# Shaping a minibinder against a DUF1858 domain

A phenylalanine sits on a loop beside a leucine in the target, a DUF1858 domain-containing protein from Thermodesulfobacteriota. Nearby helices add hydrophobic and charged side chains to the site. Every structure and binding outcome here comes from a computational model, not from measurement.

Target sequence: MDQADGFQKDPITPQMTLIDIIYRWRSTEQVFVAYEEQAGVCLRCRALFDTLAAAAEKYGLDLNRLLADLNALARISDCEKGDFP

Starting binder, 92 residues: SSSKIKLSPEKTIYIIELLMKFPGEEVKEQIEGLIEAVKILVKDNEELYKEYQEIEKKDESAESKEDIEDLLKKLYKLVKKVLKKEEEEENN

Substitutions are always in the binder, and each design is compared with its parent, the best so far.

## E10D+L19P+Q30Y

How does E10D+L19P+Q30Y fare?

Prediction: It underperforms badly in silico, with no reliable placement on the target. The parent's Leu19 touches target Leu48, and its Gln30 hydrogen-bonds to the backbone of target Cys45 and Arg46. Proline may disrupt helix 1, though the substitutions cannot be separated.

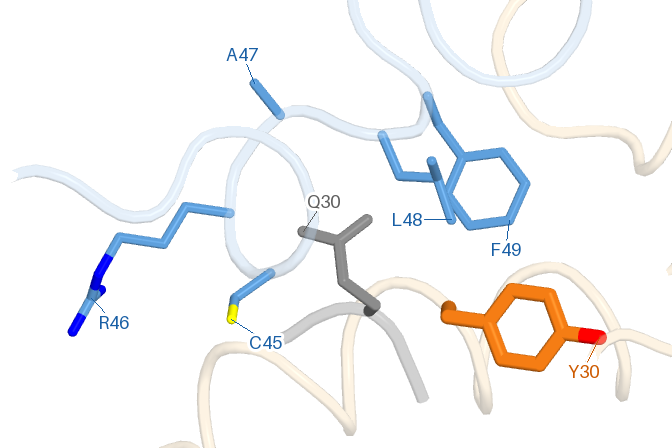
Q30Y, laid onto the parent's pose near target Cys45, Arg46 and Phe49, with the old side chain gray, the new orange and target residues blue. Dashes in these pictures mark polar contacts in a single prediction; the text follows the consensus of the predictions, so the two can differ.

## E10S+L19F

What does E10S+L19F do?

Prediction: It ties with the parent. Binder Ser10 only grazes target Tyr23, as glutamate did. Binder Phe19 keeps leucine's contact with target Leu48, which binder Ile15 now reaches too, so a larger hydrophobe seems tolerated.

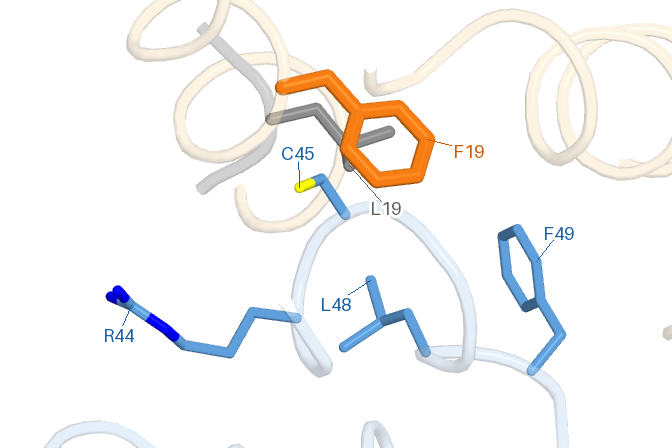
L19F beside target Leu48 and Phe49.

## I15V+F22I

What follows from I15V+F22I?

Prediction: The design comes out behind. Binder Val15 keeps target Ile19 but loses Phe49, which binder Ile5 picks up. In the binder's loop, isoleucine at 22 retains only target Arg44, whereas phenylalanine also covered Cys42 and Cys45. That lost coverage may explain the decline.

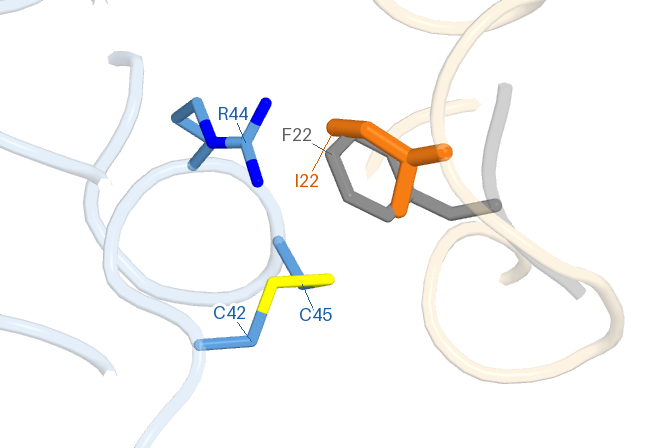
F22I with target Cys42, Arg44 and Cys45.

## L18E+E29N

How does L18E+E29N compare?

Prediction: It falls far behind. Binder position 18 trades a hydrophobic contact with target Leu48 for a negative charge near target Glu29, probably a repulsive pairing. Binder position 29 hardly meets target Arg46 before or after.

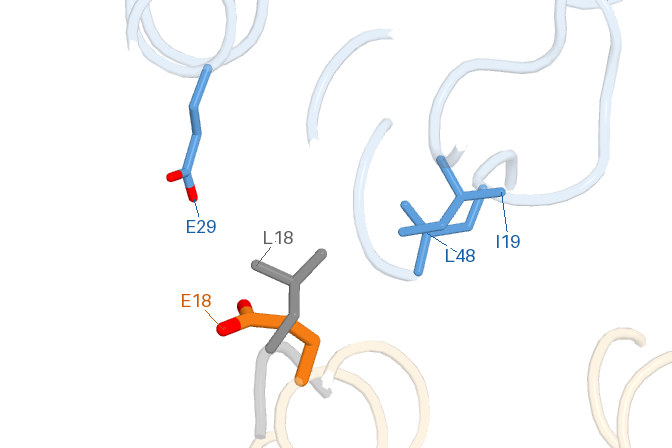
L18E among target Ile19, Glu29 and Leu48.

## F22L+E26I

Does F22L+E26I shift the result?

Prediction: It runs level with the parent. Binder Leu22 holds target Arg44 and Cys45 but loses Cys42. Binder Ile26 only brushes target Cys45, where glutamate rested, and binder Gln30 leaves target Phe49. These contacts appear dispensable here.

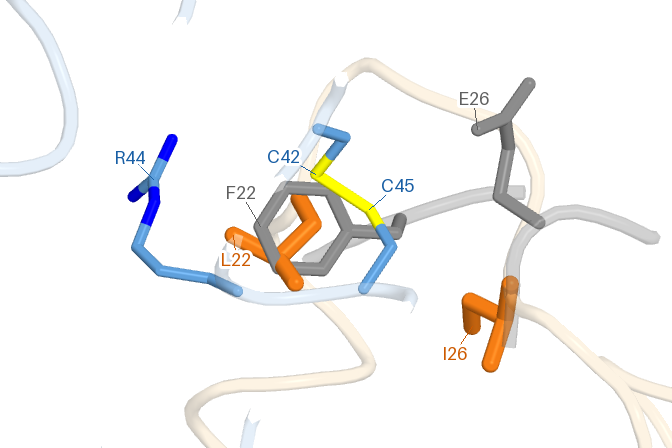
F22L+E26I around target Cys42, Arg44 and Cys45.

## Y14F+I15M

What comes of Y14F+I15M?

Prediction: It outperforms the parent in silico and replaces it. Without tyrosine's hydroxyl, binder Phe14 still lies against target Ile19, Ile22, Tyr23 and Arg26. Flexible binder Met15 adds target Leu48 to Ile19 and Phe49. Binder Gln30 gains a hydrogen bond to the target's Leu48 backbone, and binder Ile5 takes over its Phe49 contact. Either substitution could be responsible.

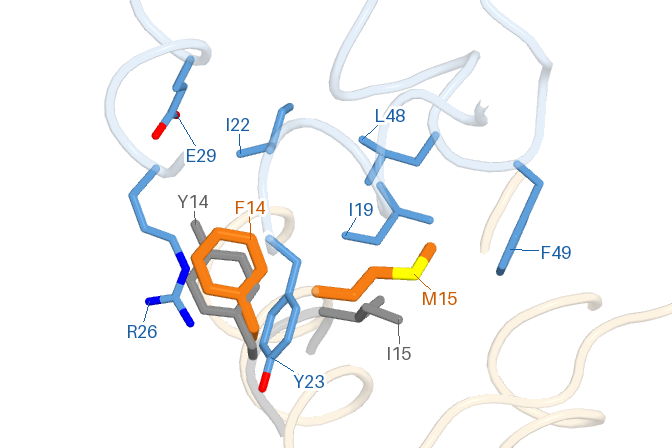
Y14F+I15M facing target Ile19, Tyr23, Leu48 and Phe49.

## L7M+E10R+F14A

Where does L7M+E10R+F14A land?

Prediction: It roughly matches the parent. Binder Met7 preserves leucine's contact with target Phe49, while Ala14 keeps only target Tyr23 from the ring's broad footprint. Binder Arg10 settles against target Tyr23 and binder Leu18 reaches target Ile22, perhaps compensating.

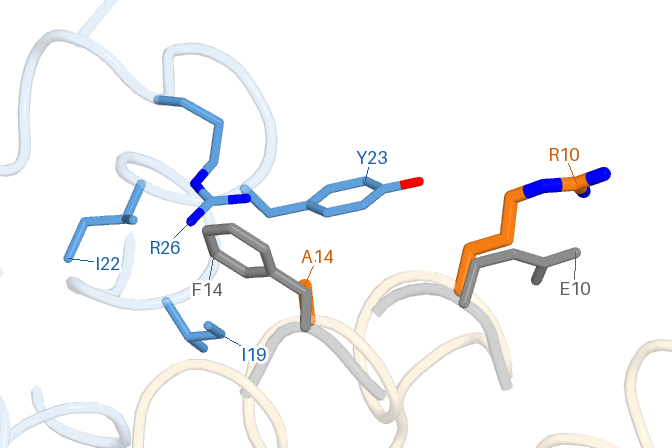
F14A+E10R near target Ile19, Ile22, Tyr23 and Arg26.

## L18V+K21R+F22M

What is the effect of L18V+K21R+F22M?

Prediction: It underperforms by a wide margin in silico. The shorter binder Val18 scarcely reaches target Leu48, Met22 loses target Cys42, and Gln30 loses its bond to the target's Leu48 backbone. Binder Arg21 keeps lysine's salt bridge to target Glu29 but approaches the positive Arg44. Thinner hydrophobic packing is a plausible cause.

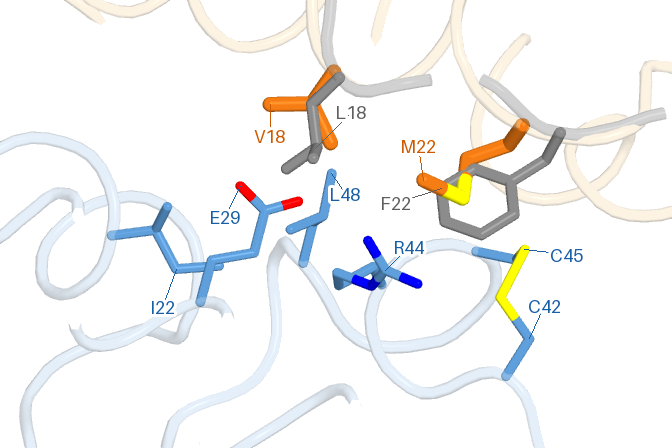
F22M+L18V with target Cys42, Arg44, Cys45 and Leu48.

## I5F+F14N+V27A

And I5F+F14N+V27A?

Prediction: It comes out far behind, and its pose is uncertain. In the parent, Ile5 touches target Phe49, Val27 touches target Cys45, and Phe14 covers the patch around target Ile19. Polar asparagine may suit that patch poorly, but all three contacts are altered together.

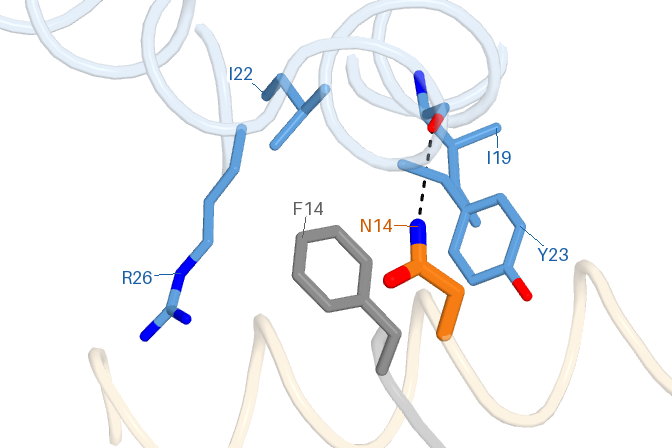
F14N by target Ile19, Ile22, Tyr23 and Arg26.

## L18W+K21Y

How does L18W+K21Y perform?

Prediction: It underperforms in silico. Binder Trp18 extends beyond target Leu48 to Ile22, Glu29 and Arg44, hydrogen-bonding to the Arg44 backbone. However, binder Tyr21 forfeits the salt bridge with target Glu29, and binder Val27 leaves target Cys45. These losses may outweigh the added surface.

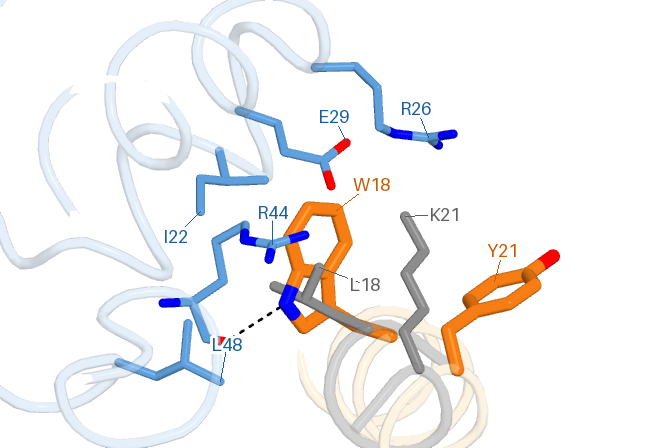
L18W+K21Y near target Ile22, Glu29, Arg44 and Leu48.

## E10K+M15A

What happens with E10K+M15A?

Prediction: It comes out ahead and becomes the parent. Binder Lys10 still only skims target Tyr23, and Ala15 keeps target Ile19 and Phe49 while releasing Leu48. Binder Leu18 gains target Ile22, and Gln30 exchanges its bond to target Leu48 for contact with Phe49. A small residue at 15 may let neighbours settle closer, although the charge reversal could also contribute.

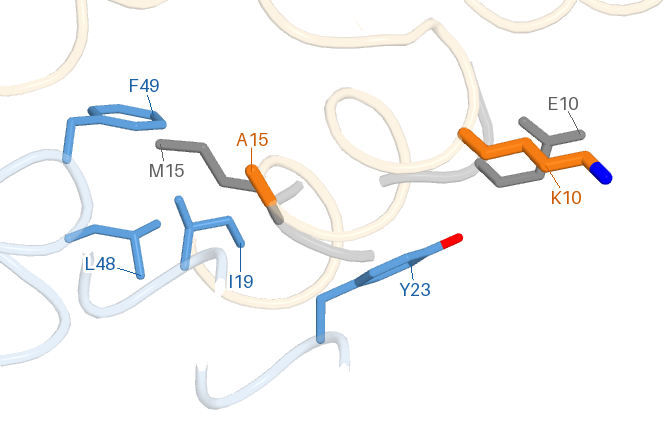
M15A+E10K with target Ile19, Tyr23, Leu48 and Phe49.

## I31V+A37I+I40W

What does I31V+A37I+I40W bring?

Prediction: It outperforms in silico and is carried forward. Binder Ile37 reaches target Phe49, which alanine did not, plausibly burying more of the ring. Binder positions 31 and 40 make no lasting target contact before or after, though they could affect the fold. Binder Gln30 loses its bond to the target's Cys45 backbone.

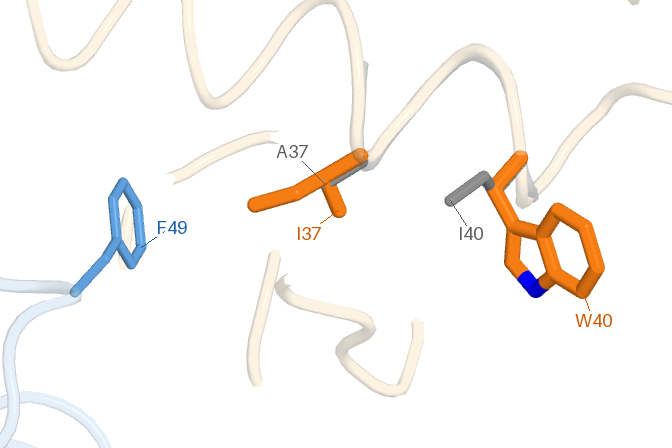
A37I+I40W shown with target Phe49.

## K11R+L19V+E26R

How does K11R+L19V+E26R turn out?

Prediction: It drops far behind, without a dependable binding pose. The parent's Lys11 pairs with target Asp20 and leans on Tyr23, while its Leu19 and Glu26 touch target Leu48 and Cys45, respectively. Which substitution does the damage is unresolved.

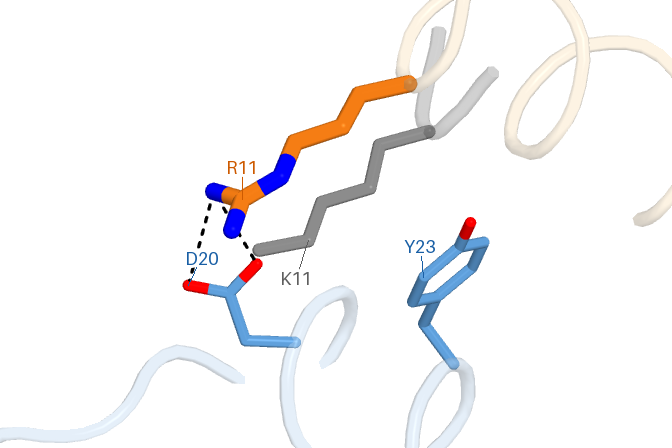
K11R next to target Asp20 and Tyr23.

## K10Y+F14V+A15L

Where does K10Y+F14V+A15L stand?

Prediction: It comes out behind. Binder Tyr10 rests more fully on target Tyr23 and Leu15 adds target Leu48, but Val14 loses target Ile19, Ile22 and Arg26. Binder Leu34 leaves target Phe49, and Gln30 switches its backbone bond from target Arg46 to Arg44. Since alanine at 14 was tolerated earlier, losing the ring may not be the whole explanation.

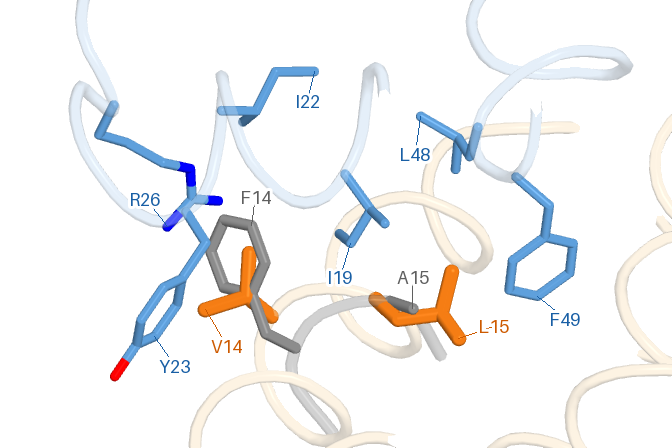
F14V+A15L opposite target Ile19, Tyr23, Leu48 and Phe49.

## I5V+Q30S

What about I5V+Q30S?

Prediction: It finishes about even. Binder Val5 maintains contact with target Phe49. Binder Ser30 gives up glutamine's packing and its bond to target Arg46, but hydrogen-bonds to the target's Cys45 backbone. A short polar side chain seems sufficient.

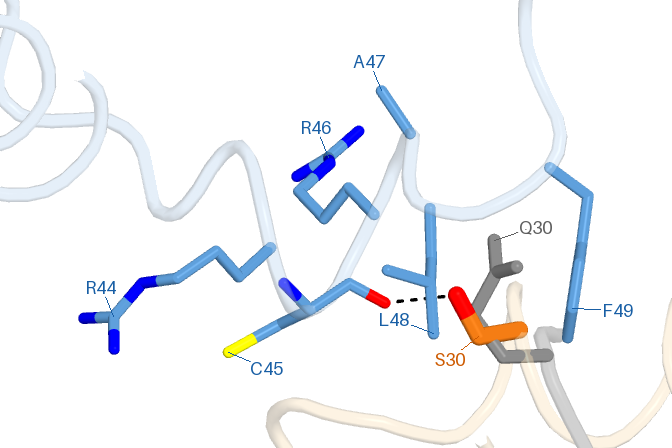
Q30S beside target Cys45, Arg46 and Phe49.

## A15Y+L19Y+Q30L

What results from A15Y+L19Y+Q30L?

Prediction: It underperforms severely in silico, and the model cannot place it with confidence. The two tyrosines may crowd target Leu48 and Phe49, where the parent has alanine and leucine. Binder Leu30 also cannot supply glutamine's side-chain hydrogen bond.

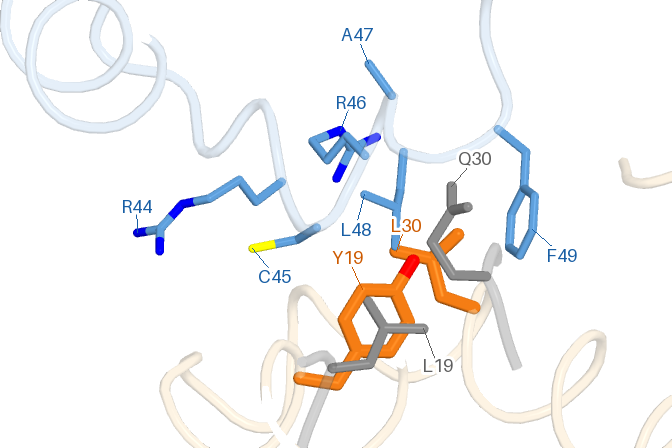
Q30L+L19Y around target Cys45, Arg46, Leu48 and Phe49.

## L18Y+L19Q

How does L18Y+L19Q measure up?

Prediction: It trails the parent. Binder Tyr18 keeps target Ile22 and Arg44, adds Leu48 and Glu29, and hydrogen-bonds to Glu29 and Arg44. Binder Gln19 stays on target Leu48 and bonds to the Arg44 backbone. The new bonds may not repay the cost of burying polar groups, and binder Lys21 now sits near the like-charged target Arg26.

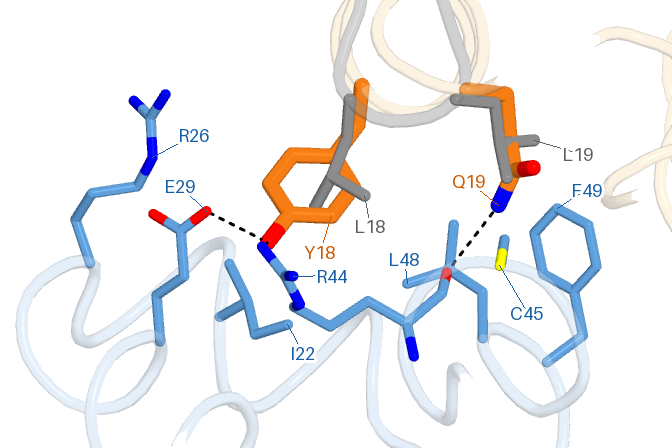
L18Y+L19Q among target Ile22, Glu29, Arg44 and Leu48.

## K21R+Q30S+G33T

What does K21R+Q30S+G33T yield?

Prediction: It comes out ahead and is kept. Binder Arg21 preserves the salt bridge to target Glu29 despite nearing Arg44. Binder Ser30 bonds to the backbone of target Cys45 instead of Arg46 and touches Phe49. Binder Thr33 reaches target Phe49, which glycine did not, and Leu18 regains target Leu48. Fuller enclosure of the ring may help, though no substitution is isolated.

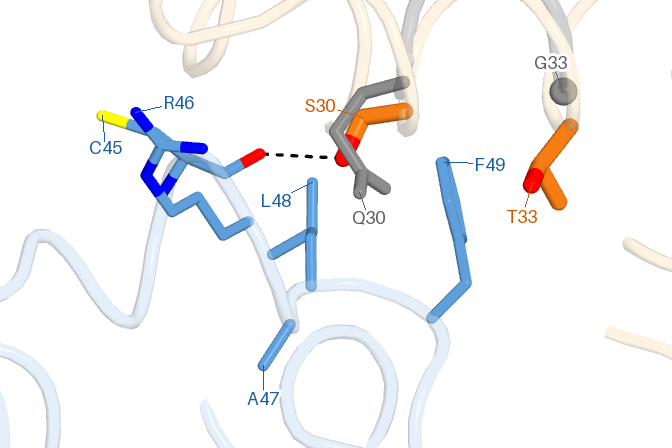
Q30S+G33T with target Cys45, Leu48 and Phe49.

## The final design

The best design combines E10K+Y14F+I15A+K21R+Q30S+I31V+G33T+A37I+I40W. It far outperforms the starting binder in silico, with a confidently modelled interface.

Final sequence: SSSKIKLSPKKTIFAIELLMRFPGEEVKESVETLIEIVKWLVKDNEELYKEYQEIEKKDESAESKEDIEDLLKKLYKLVKKVLKKEEEEENN

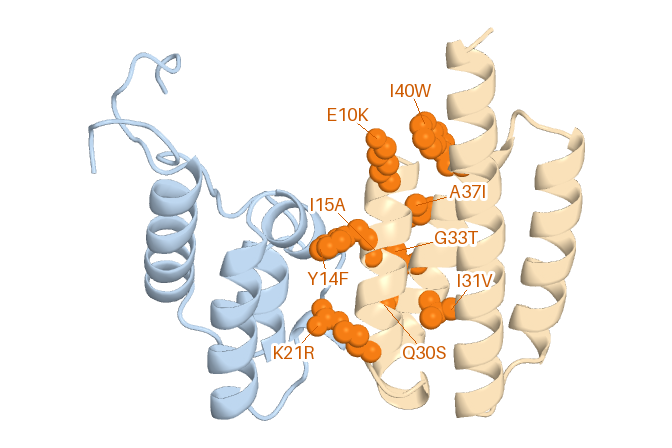
The final complex, with the target pale blue, the binder pale orange and side chains that differ from the start as orange spheres.

## What this target wants

The predictions favor surrounding target Phe49 with mostly hydrophobic side chains, supplied by binder Ile5, Leu7, Ala15, Leu19, Ser30, Thr33, Leu34 and Ile37. Binder Leu18 and Leu19 cover target Leu48. Binder Phe14 spans the patch around target Ile19 and Tyr23, although its ring is not always needed. Phenylalanine or leucine at binder position 22 suits target Arg44 and Cys45.

They also favor positive residues at binder positions 11 and 21, opposite target Asp20 and Glu29, and a hydrogen-bond donor at 30 for the backbone around target Cys45.

Every design that replaces binder Leu18 falls behind, as do those with proline, valine, glutamine or tyrosine at 19, or tyrosine or leucine at 30. All carry other substitutions, so these are choices to avoid provisionally. Extra contacts alone do not ensure better predicted binding.